# Mutational analysis of a minibinder against a SnoaL-like protein

Target, a SnoaL-like protein from Micromonosporaceae (possibly one domain of it): MTDQNPLTTVPFQATAEQTRELLDWFDRYDAYARDLDTAAMADMGRFPLTVTTNDSRGECVTQQWDRDTFVQSMSMAATSAAISNLRHPAFLNADLAVVVTDSTVTTDGQTLHMRYADVMAKVAGEWRFTAMIQAGWGDLLNQ

Starting minibinder, 75 residues: STEFILEKLEGMVEFKFSRSPGKSEEELREAFSREAMRRMADSFLQHVDLTPEEAEEVRRGFDEFAERFFRENLG

Co-folded model of the target and the binder:
């Protein structure tokens, strides 16, 4: 096998164990979210946390959140609806991943689908949220 | 499930309002005007998989919330 043309090289490929570790980490996060334990959820982030979104005018909105802002946002936007998440990690290397989430909300037999992404990094050996990428929150987050 | 979306929108509006402590009453009335509130909903709805009928239901419910919110906090 020829080693490379850069246009044909395969990017980093996570092992099954690396992938399972990150997905298990998200399972723990989701358990805290179901319990509305926003402090425990915040402990799984690295602050300042970058939030990137866009608004109805097509403008990019980027913010840096401290821990208190994250807790406040999660507390004020909380919902009791049943949420099922399917996560699609794309590792850039062993310690840095972008994770796309397909979120399914089920109420009264009806389903709703949403999609968002997060940037995850190992900080001192532990995974942390470093960025959240949300579509369409811009008019809600801008000042 | 349009109710889920409305809960999220309403909560995020309250979050935005709570982060506006230095704004004048005039600035707040503009930031939370009917037109501004509609744009908040429209911006959020871009990332949610709703039928046109569901989106209209959300918009109607959000308009009712927005009128109530404005009256209670800025009227």
């Amino acid at each position: 096998m020829t080693d490379q043309n850069p246009l044909t090289t395969v990017p980093f490929q996570a092992t099954a164990e690396q992938t399972r570790e990150l997905l298990d980490w998200f399972d723990r996060y989701d358990a805290y979210a179901r319990d509305l334990d926003t402090a425990a959820m915040a402990d799984m982030g690295r602050f300042p946390l970058t939030v990137t979104t866009n608004d109805s005018r097509g403008e990019c909105v980027t913010q840096q959140w401290d821990r208190d802002t994250f807790v406040q946002s999660m507390s004020m936007a909380a919902t009791s609806a049943a949420i099922s998440n399917l996560r699609h990690p794309a590792f850039l290397n062993a310690d840095l991943a972008v994770v796309v989430t397909d979120s399914t909300v089920t109420t009264d037999g009806q389903t709703l689908h949403m999609r968002y992404a997060d940037v995850m990094a190992k900080v001192a050996g532990e995974w942390r949220f470093t960025a959240m990428i949300q579509a369409g929150w811009g008019d809600l987050l801008n000042q | 499930s349009t109710e889920f979306i409305l809960e999220k929108l309403e909560g995020m509006v309250e979050f935005k309002f709570s982060r506006s402590p230095g704004k004048s009453e005039e600035e707040l009335r503009e930031a939370f005007s009917r037109e501004a509130m509609r744009r908040m909903a429209d911006s959020f709805l871009q990332h949610v998989d709703l039928t046109p009928e569901e989106a209209e239901e959300v918009r109607r419910g959000f308009d009712e919330f927005a009128e109530r919110f404005f009256r209670e906090n800025l009227g």

The site comprised a helical stretch of the target including Gln72 and Met76, strands bearing Val105 and Leu112, and the segment from Gly136 to Gln143. The binder met it mainly with helix 1, helix 3 and the loop after helix 3. All structures and binding outcomes here were predicted by computation, and none was measured. Each step mutated the current lead, initially the starting design, and was compared with it.

## Step 1. Ser18→Asn, Arg19→Met, Arg39→Trp

In helix 1, Ser18 and Arg19 hydrogen-bonded to target Gln72 and Gln63, respectively. Arg39, in helix 3, lay near the like charge of target Arg57. With all three replaced, predicted affinity fell sharply, and the variant was dropped. No reliable pose emerged. Losing two hydrogen bonds may have outweighed any relief of repulsion.

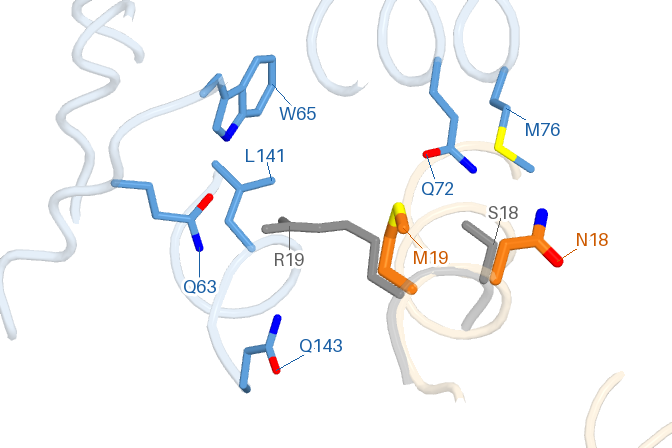
Arg19→Met and Ser18→Asn, superposed on the lead's pose near target Gln63 and Gln72, with old side chains gray, new ones orange and target residues blue. Throughout, dashed lines are the polar contacts of just the one model drawn; the text counts only contacts that most of the models share.

## Step 2. Phe4→Ala, Phe15→Leu, Val48→Ser

Phe4 rested against target Thr79, Ala81, Val105, Leu112 and Met114, while Phe15 lay among target Trp65, Thr69, Gln72, Ser73, Met76 and Leu141. Val48, in the loop, touched target Leu112 and Met114. The variant scored far below the lead and could not be placed with confidence. Each mutation removed nonpolar surface, which probably left the site underfilled.

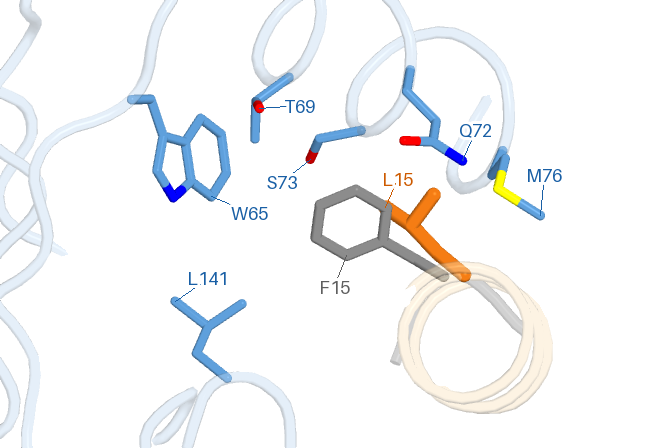
Phe15→Leu, superposed on the lead's pose among target Trp65, Gln72, Met76 and Leu141.

## Step 3. Leu9→Glu, Ser18→Arg, Phe44→Asp

Leu9 only grazed target Leu140, and Ser18 bonded to target Gln72. Phe44, in helix 3, lay against target Trp137 and made a backbone hydrogen bond with target Gly136. This combination was expected to be a much weaker binder, and its pose was uncertain. Burying carboxylates in place of hydrophobic side chains is costly and could have disturbed the interface or the binder's fold.

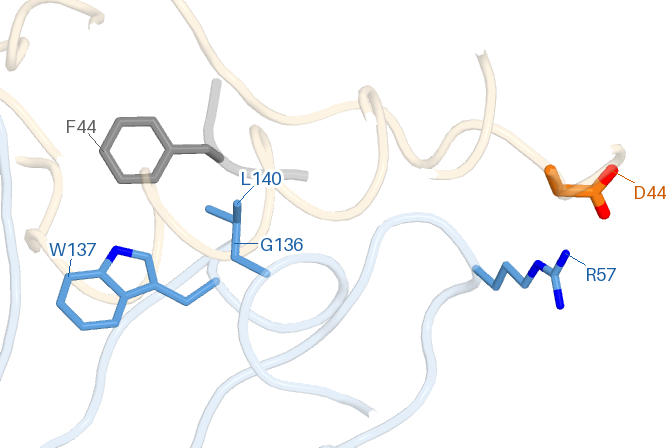
Phe44→Asp, superposed on the lead's pose beside target Gly136 and Trp137.

## Step 4. Phe15→Arg, Lys16→Leu, Arg19→Ser

Phe15 occupied its broad contact around target Met76. Lys16 touched target Leu140 and hydrogen-bonded to target Asp139 and Asn142, and Arg19 bonded to target Gln63. Predicted affinity was far lower, with no dependable pose. Putting a charge in place of the ring and removing two hydrogen-bond donors were both plausible causes.

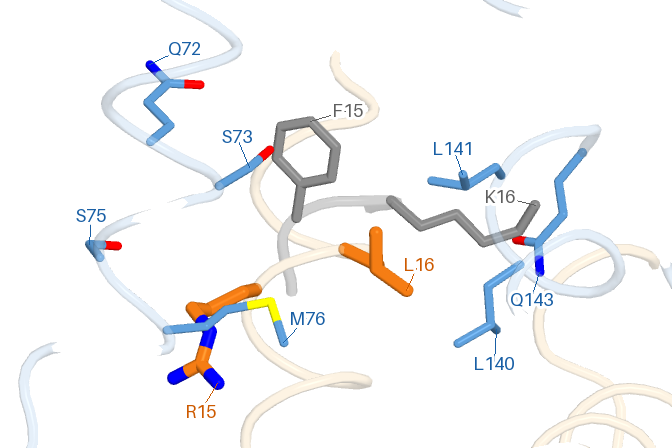
Phe15→Arg and Lys16→Leu near target Gln72, Met76 and Leu140.

## Step 5. Ser18→Trp

Ser18 contributed a single hydrogen bond, to target Gln72. On its replacement predicted affinity rose, and the variant became the current lead. Trp18 lay against target Gln72 and Met76, suggesting that the broad indole covered surface that serine could not reach. Binder Arg19 also gained a bond to the backbone of target Leu141, while binder Val48 lost contact with target Leu112.

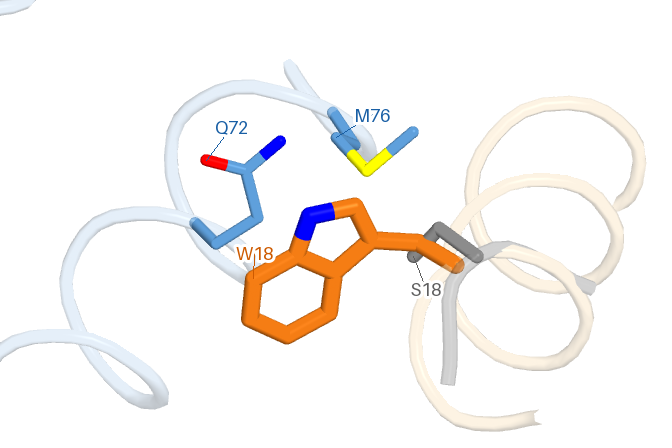
Ser18→Trp beside target Gln72 and Met76.

## Step 6. Glu14→Tyr, Trp18→Ser, Asn73→His

Glu14 brushed target Met76, Trp18 covered target Gln72 and Met76, and binder Asn73, in helix 4, had no lasting target contact. The variant scored about level with the lead, which was kept. Ser18 recovered its hydrogen bond, Tyr14 remained marginal and His73 stayed clear of the target. The contacts did not explain why losing the indole cost so little here.

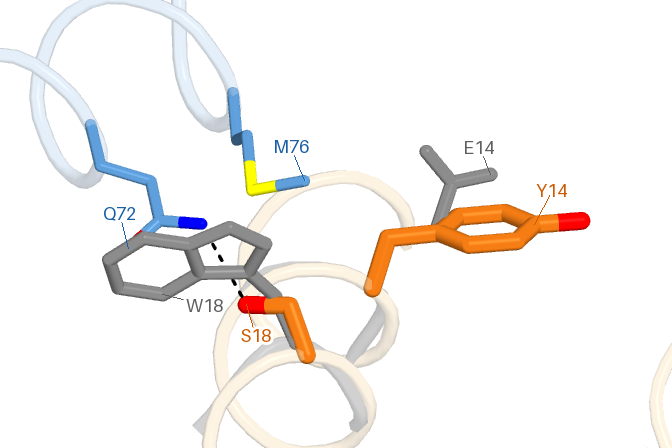
Trp18→Ser and Glu14→Tyr near target Gln72 and Met76.

## Step 7. Met40→Ile

Met40, in helix 3, sat against target Asp139 and Leu140. The mutation was expected to hurt binding and was not kept. Ile40 touched the same residues, and binder Ser43 gained a bond to target Asp139. However, binder Ser1, Met12 and Phe15 lost contacts with target Thr107, Ala77 and Leu141, respectively. The shorter, β-branched side chain may have altered how helix 1 was seated.

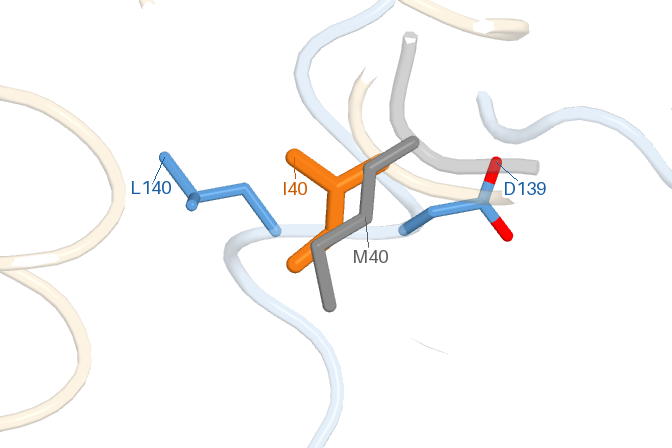
Met40→Ile against target Asp139 and Leu140.

## Step 8. Glu7→Thr, Met12→Leu, Phe15→Asn

Glu7 lightly touched target Thr79 and Ser80. Met12 reached target Ala77, Trp137, Leu140 and Leu141, and Phe15 retained its broad contact. Predicted affinity fell steeply, leaving no credible pose. A small amide seemed a poor substitute for the phenyl ring, although the other two mutations could have contributed.

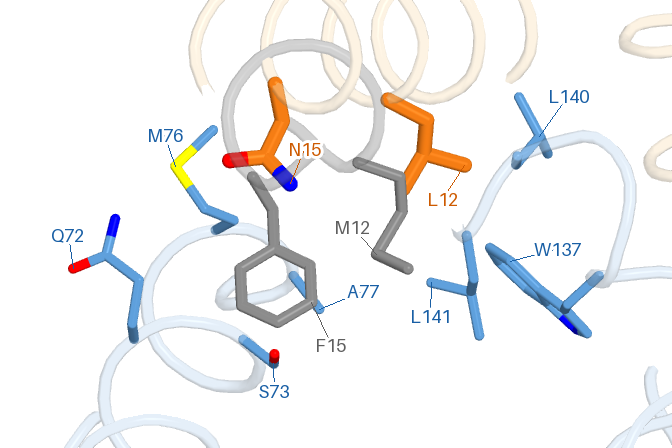
Phe15→Asn and Met12→Leu near target Met76, Trp137 and Leu140.

## Step 9. Phe4→Trp, Lys8→Met, Trp18→Phe

Phe4 lay between target Thr79 and the strands bearing Val105 and Leu112. Lys8 touched target Thr79 and bonded to the backbone of target Ala77, while Trp18 covered target Gln72 and Met76. The variant scored well below the lead. Without a trustworthy pose, the effects of resizing two rings and removing the lysine's hydrogen bond could not be separated.

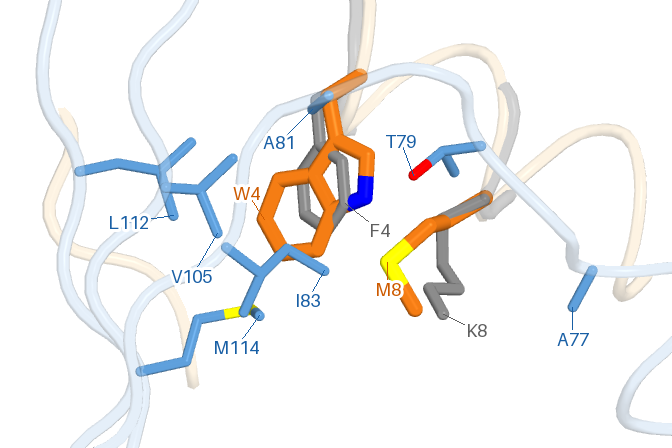
Phe4→Trp and Lys8→Met, superposed on the lead's pose near target Ala77, Thr79 and Leu112.

## Step 10. Ile5→Met, Val13→Ile, Phe15→Arg

Ile5 contacted target Leu112, Val13 skimmed target Leu140, and Phe15 spanned the surface from target Trp65 to Leu141. A far weaker binder was predicted, with no convincing placement. The first two mutations were conservative, so the charge at position 15 was the likeliest cause.

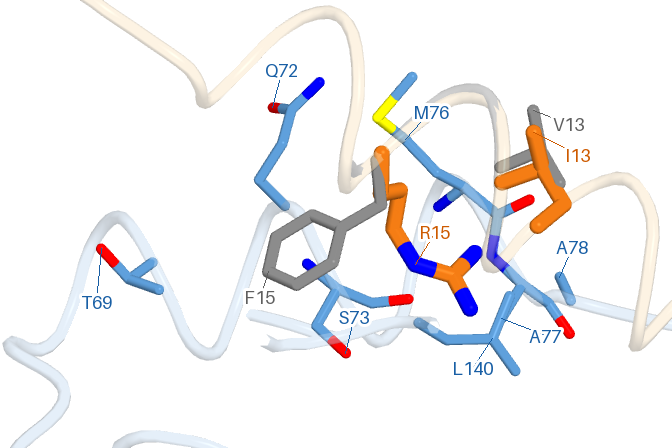
Phe15→Arg and Val13→Ile, superposed on the lead's pose near target Gln72, Met76 and Leu140.

## Step 11. Phe4→Trp, Gly11→Lys, Arg19→Leu

Phe4 held its contacts around target Val105 and Leu112, and Gly11 was just within reach of target Met76 and Ala77. Arg19 bonded to target Gln63 and the backbone of target Leu141. Predicted affinity was higher, and all three mutations were carried forward.

The pose shifted. Trp4 lay against target Val105, Thr107, Gln110 and Leu112 and hydrogen-bonded to Gln110, whereas Lys11 and Leu19 touched the target only lightly. Binder Lys8 and Met12 gained contacts with target Met76, as did binder Phe15 with target Leu140, though a few others were lost. The gain may have reflected this overall reseating. Trp4 had also appeared in step 9, so its value probably depended on the accompanying mutations.

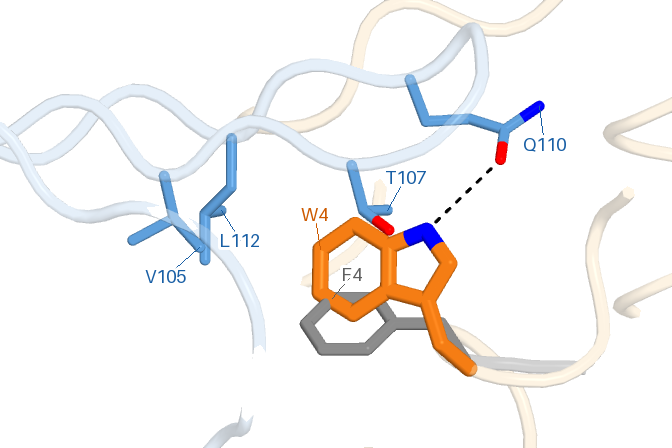
Phe4→Trp near target Val105, Thr107, Gln110 and Leu112, with the earlier binder superposed on the new pose.

## Step 12. Trp4→Phe, Lys11→Gly, Trp18→Ser

Trp4 lay on the target's strands, and Lys11 grazed target Ser75, Met76 and Ala78. Trp18 now touched target Asp68, Thr69 and Gln72, bonding to the last. Reverting all three lowered predicted affinity greatly. Phe4 reached only target Thr79 and Thr107, Gly11 scarcely met the target, and Ser18 kept just a bond to target Gln72. Reduced coverage at both ends of the helix 1 contact was the probable reason.

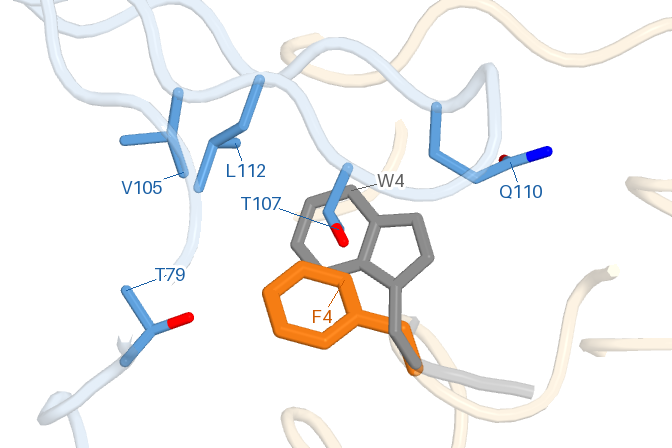
Trp4→Phe near target Thr79, Thr107 and Leu112.

## Step 13. Met12→Phe, Trp18→Leu, His47→Ile

Met12 touched target Met76, and Trp18 lay over target Asp68, Thr69 and Gln72. His47, in helix 3, hydrogen-bonded to the backbone of target His113. The variant was expected to bind much more weakly, and no pose was well supported. Crowding at position 12, lost coverage at 18 and β-branching at 47 were all possible explanations.

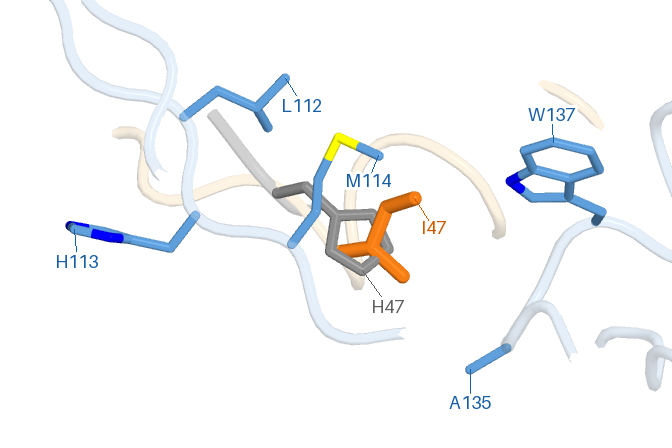
His47→Ile near target Leu112, His113 and Trp137.

## Step 14. His47→Met, Glu54→Gln, Gly61→Arg

His47 bonded to the backbone of target His113. In helix 4, Glu54 bonded to target Gln110, and Gly61 made no persistent target contact. This variant scored above the current lead and replaced it.

Met47 kept the backbone-to-backbone bond and nestled against target Leu112, Gly136 and Trp137. Binder Met12 and Phe44 also gained contact with Trp137, and binder Lys11 settled against target Met76. Gln54 only brushed target Gln110, and Arg61 remained out of contact. A flexible, nonpolar side chain plausibly suited this hydrophobic patch, although Met47 was never tested alone.

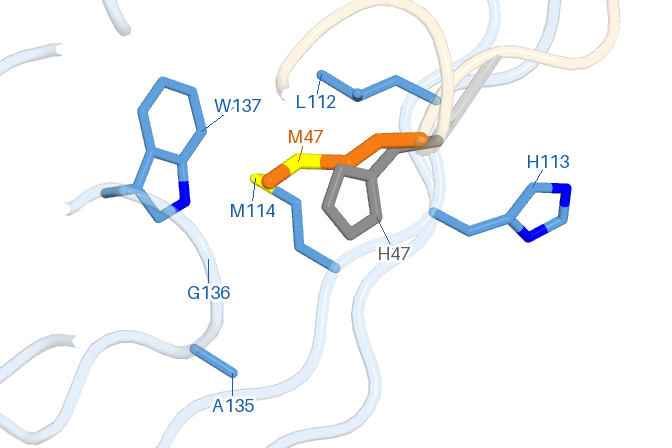
His47→Met among target Leu112, His113, Gly136 and Trp137.

## Step 15. Lys16→Glu

Lys16 donated hydrogen bonds to the backbone of target Asp139 and Leu140. This single mutation caused a large fall in predicted affinity and left the pose unresolved. Glutamate could not donate to backbone carbonyls and would have brought negative charge near Asp139, so a positively charged donor appeared important here.

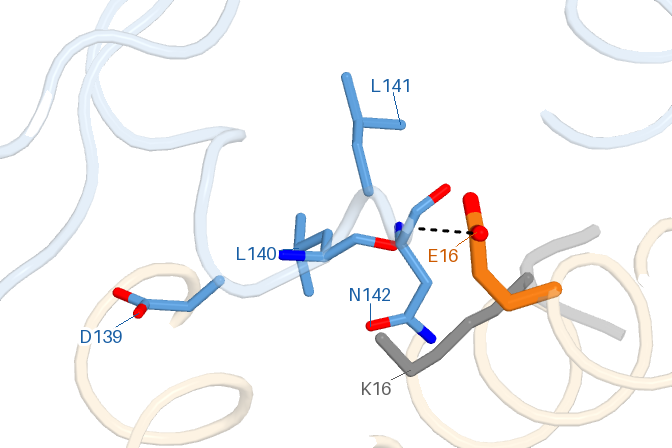
Lys16→Glu near target Asp139 and Leu140.

## Step 16. Lys8→Tyr

Lys8 hydrogen-bonded to the backbone of target Met76. Predicted affinity was essentially unchanged with tyrosine, and the lead was retained. Tyr8 pressed against target Met76, Leu112 and Trp137, while binder Leu50 lost contact with target Gln110. The new packing may have roughly offset the lost interactions.

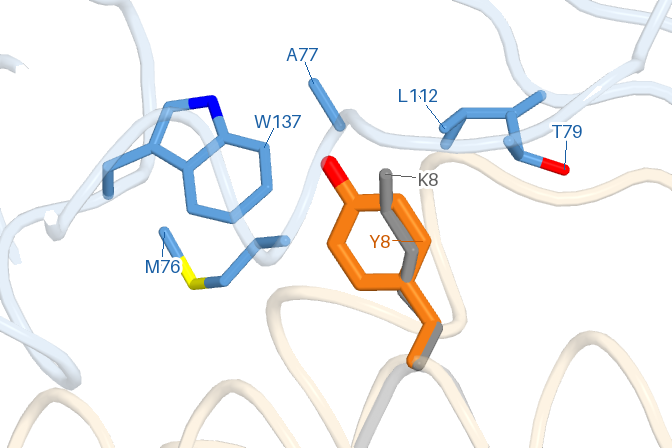
Lys8→Tyr among target Met76, Leu112 and Trp137.

## Step 17. Trp4→Tyr

In the current lead, Trp4 rested on target Thr107 and Leu112. The tyrosine variant was expected to be a weaker binder and was set aside. Tyr4 kept both contacts and added target Ala78. Binder Met12 and Ala31 gained contacts with target Leu140 and Gln143, while binder Leu50 lost target Gln110. These changes did not readily explain the fall, though the smaller ring may have covered the strands less well.

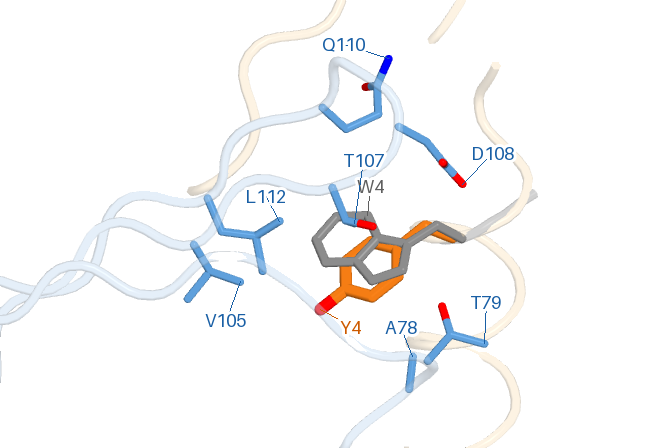
Trp4→Tyr near target Ala78, Thr107 and Leu112.

## Step 18. Asp49→Thr

Asp49, in the loop, lay against target Thr111 and hydrogen-bonded to its backbone. The mutation was expected to make little difference and was not adopted. Thr49 preserved the hydrogen bonds, while the packing against Thr111 and that of binder Phe15 against target Leu140 were lost. Backbone pairing probably mattered more here than charge.

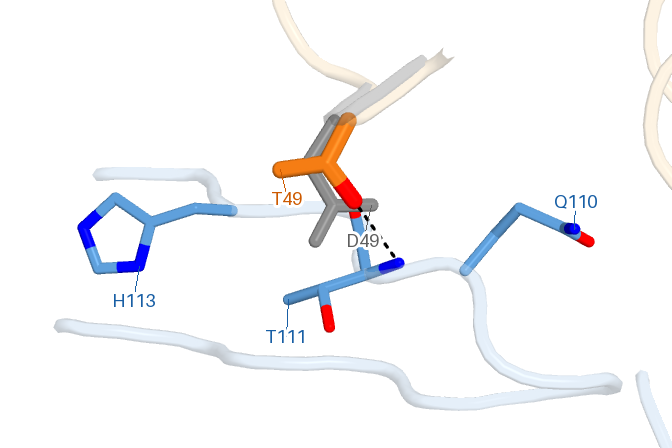
Asp49→Thr beside target Thr111.

## Final design and the target's preferences

The best design was the lead from step 14: STEWILEKLEKMVEFKFWLSPGKSEEELREAFSREAMRRMADSFLQMVDLTPEQAEEVRRRFDEFAERFFRENLG

It carried Phe4→Trp, Gly11→Lys, Ser18→Trp, Arg19→Leu, His47→Met, Glu54→Gln and Gly61→Arg. Its predicted affinity was far higher than that of the starting design, and its interface was modelled with confidence.

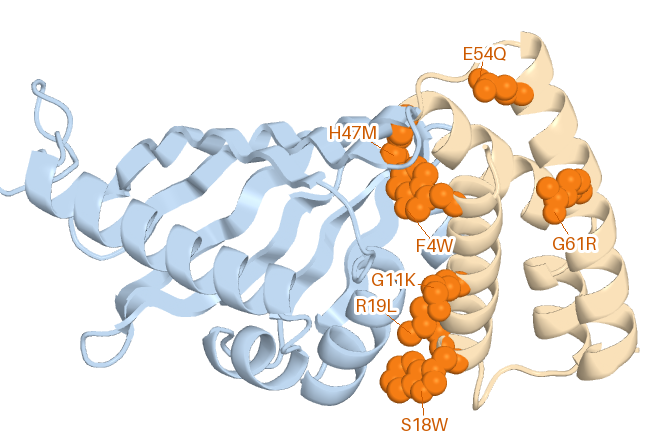
The final complex, with the target pale blue, the binder pale orange and side chains differing from the start shown as orange spheres.

Along binder helix 1, the predictions favored large aromatic side chains and a positively charged donor. Tryptophan was preferred to tyrosine at position 4, over target Thr107 and Leu112. It also suited position 18, beside target Gln72, although serine was tolerated in one combination. Every variant lacking Phe15, which covered the target's helix around Met76, scored far lower, but each carried other mutations too. Lys16 supplied the donor for the backbone of target Asp139 and Leu140.

Around target Leu112, Trp137 and Leu140, the predictions favored a nonpolar cluster of binder Met12, Met40, Phe44 and Met47, with backbone bonds from binder positions 47 and 49 to the target's strand. Position 8 accepted lysine or tyrosine, and position 49 aspartate or threonine. The clearest changes to avoid were glutamate at 16, isoleucine at 40 and tyrosine at 4. Combined mutations also argued against shrinking Phe15 or placing a charge at 15 or 44.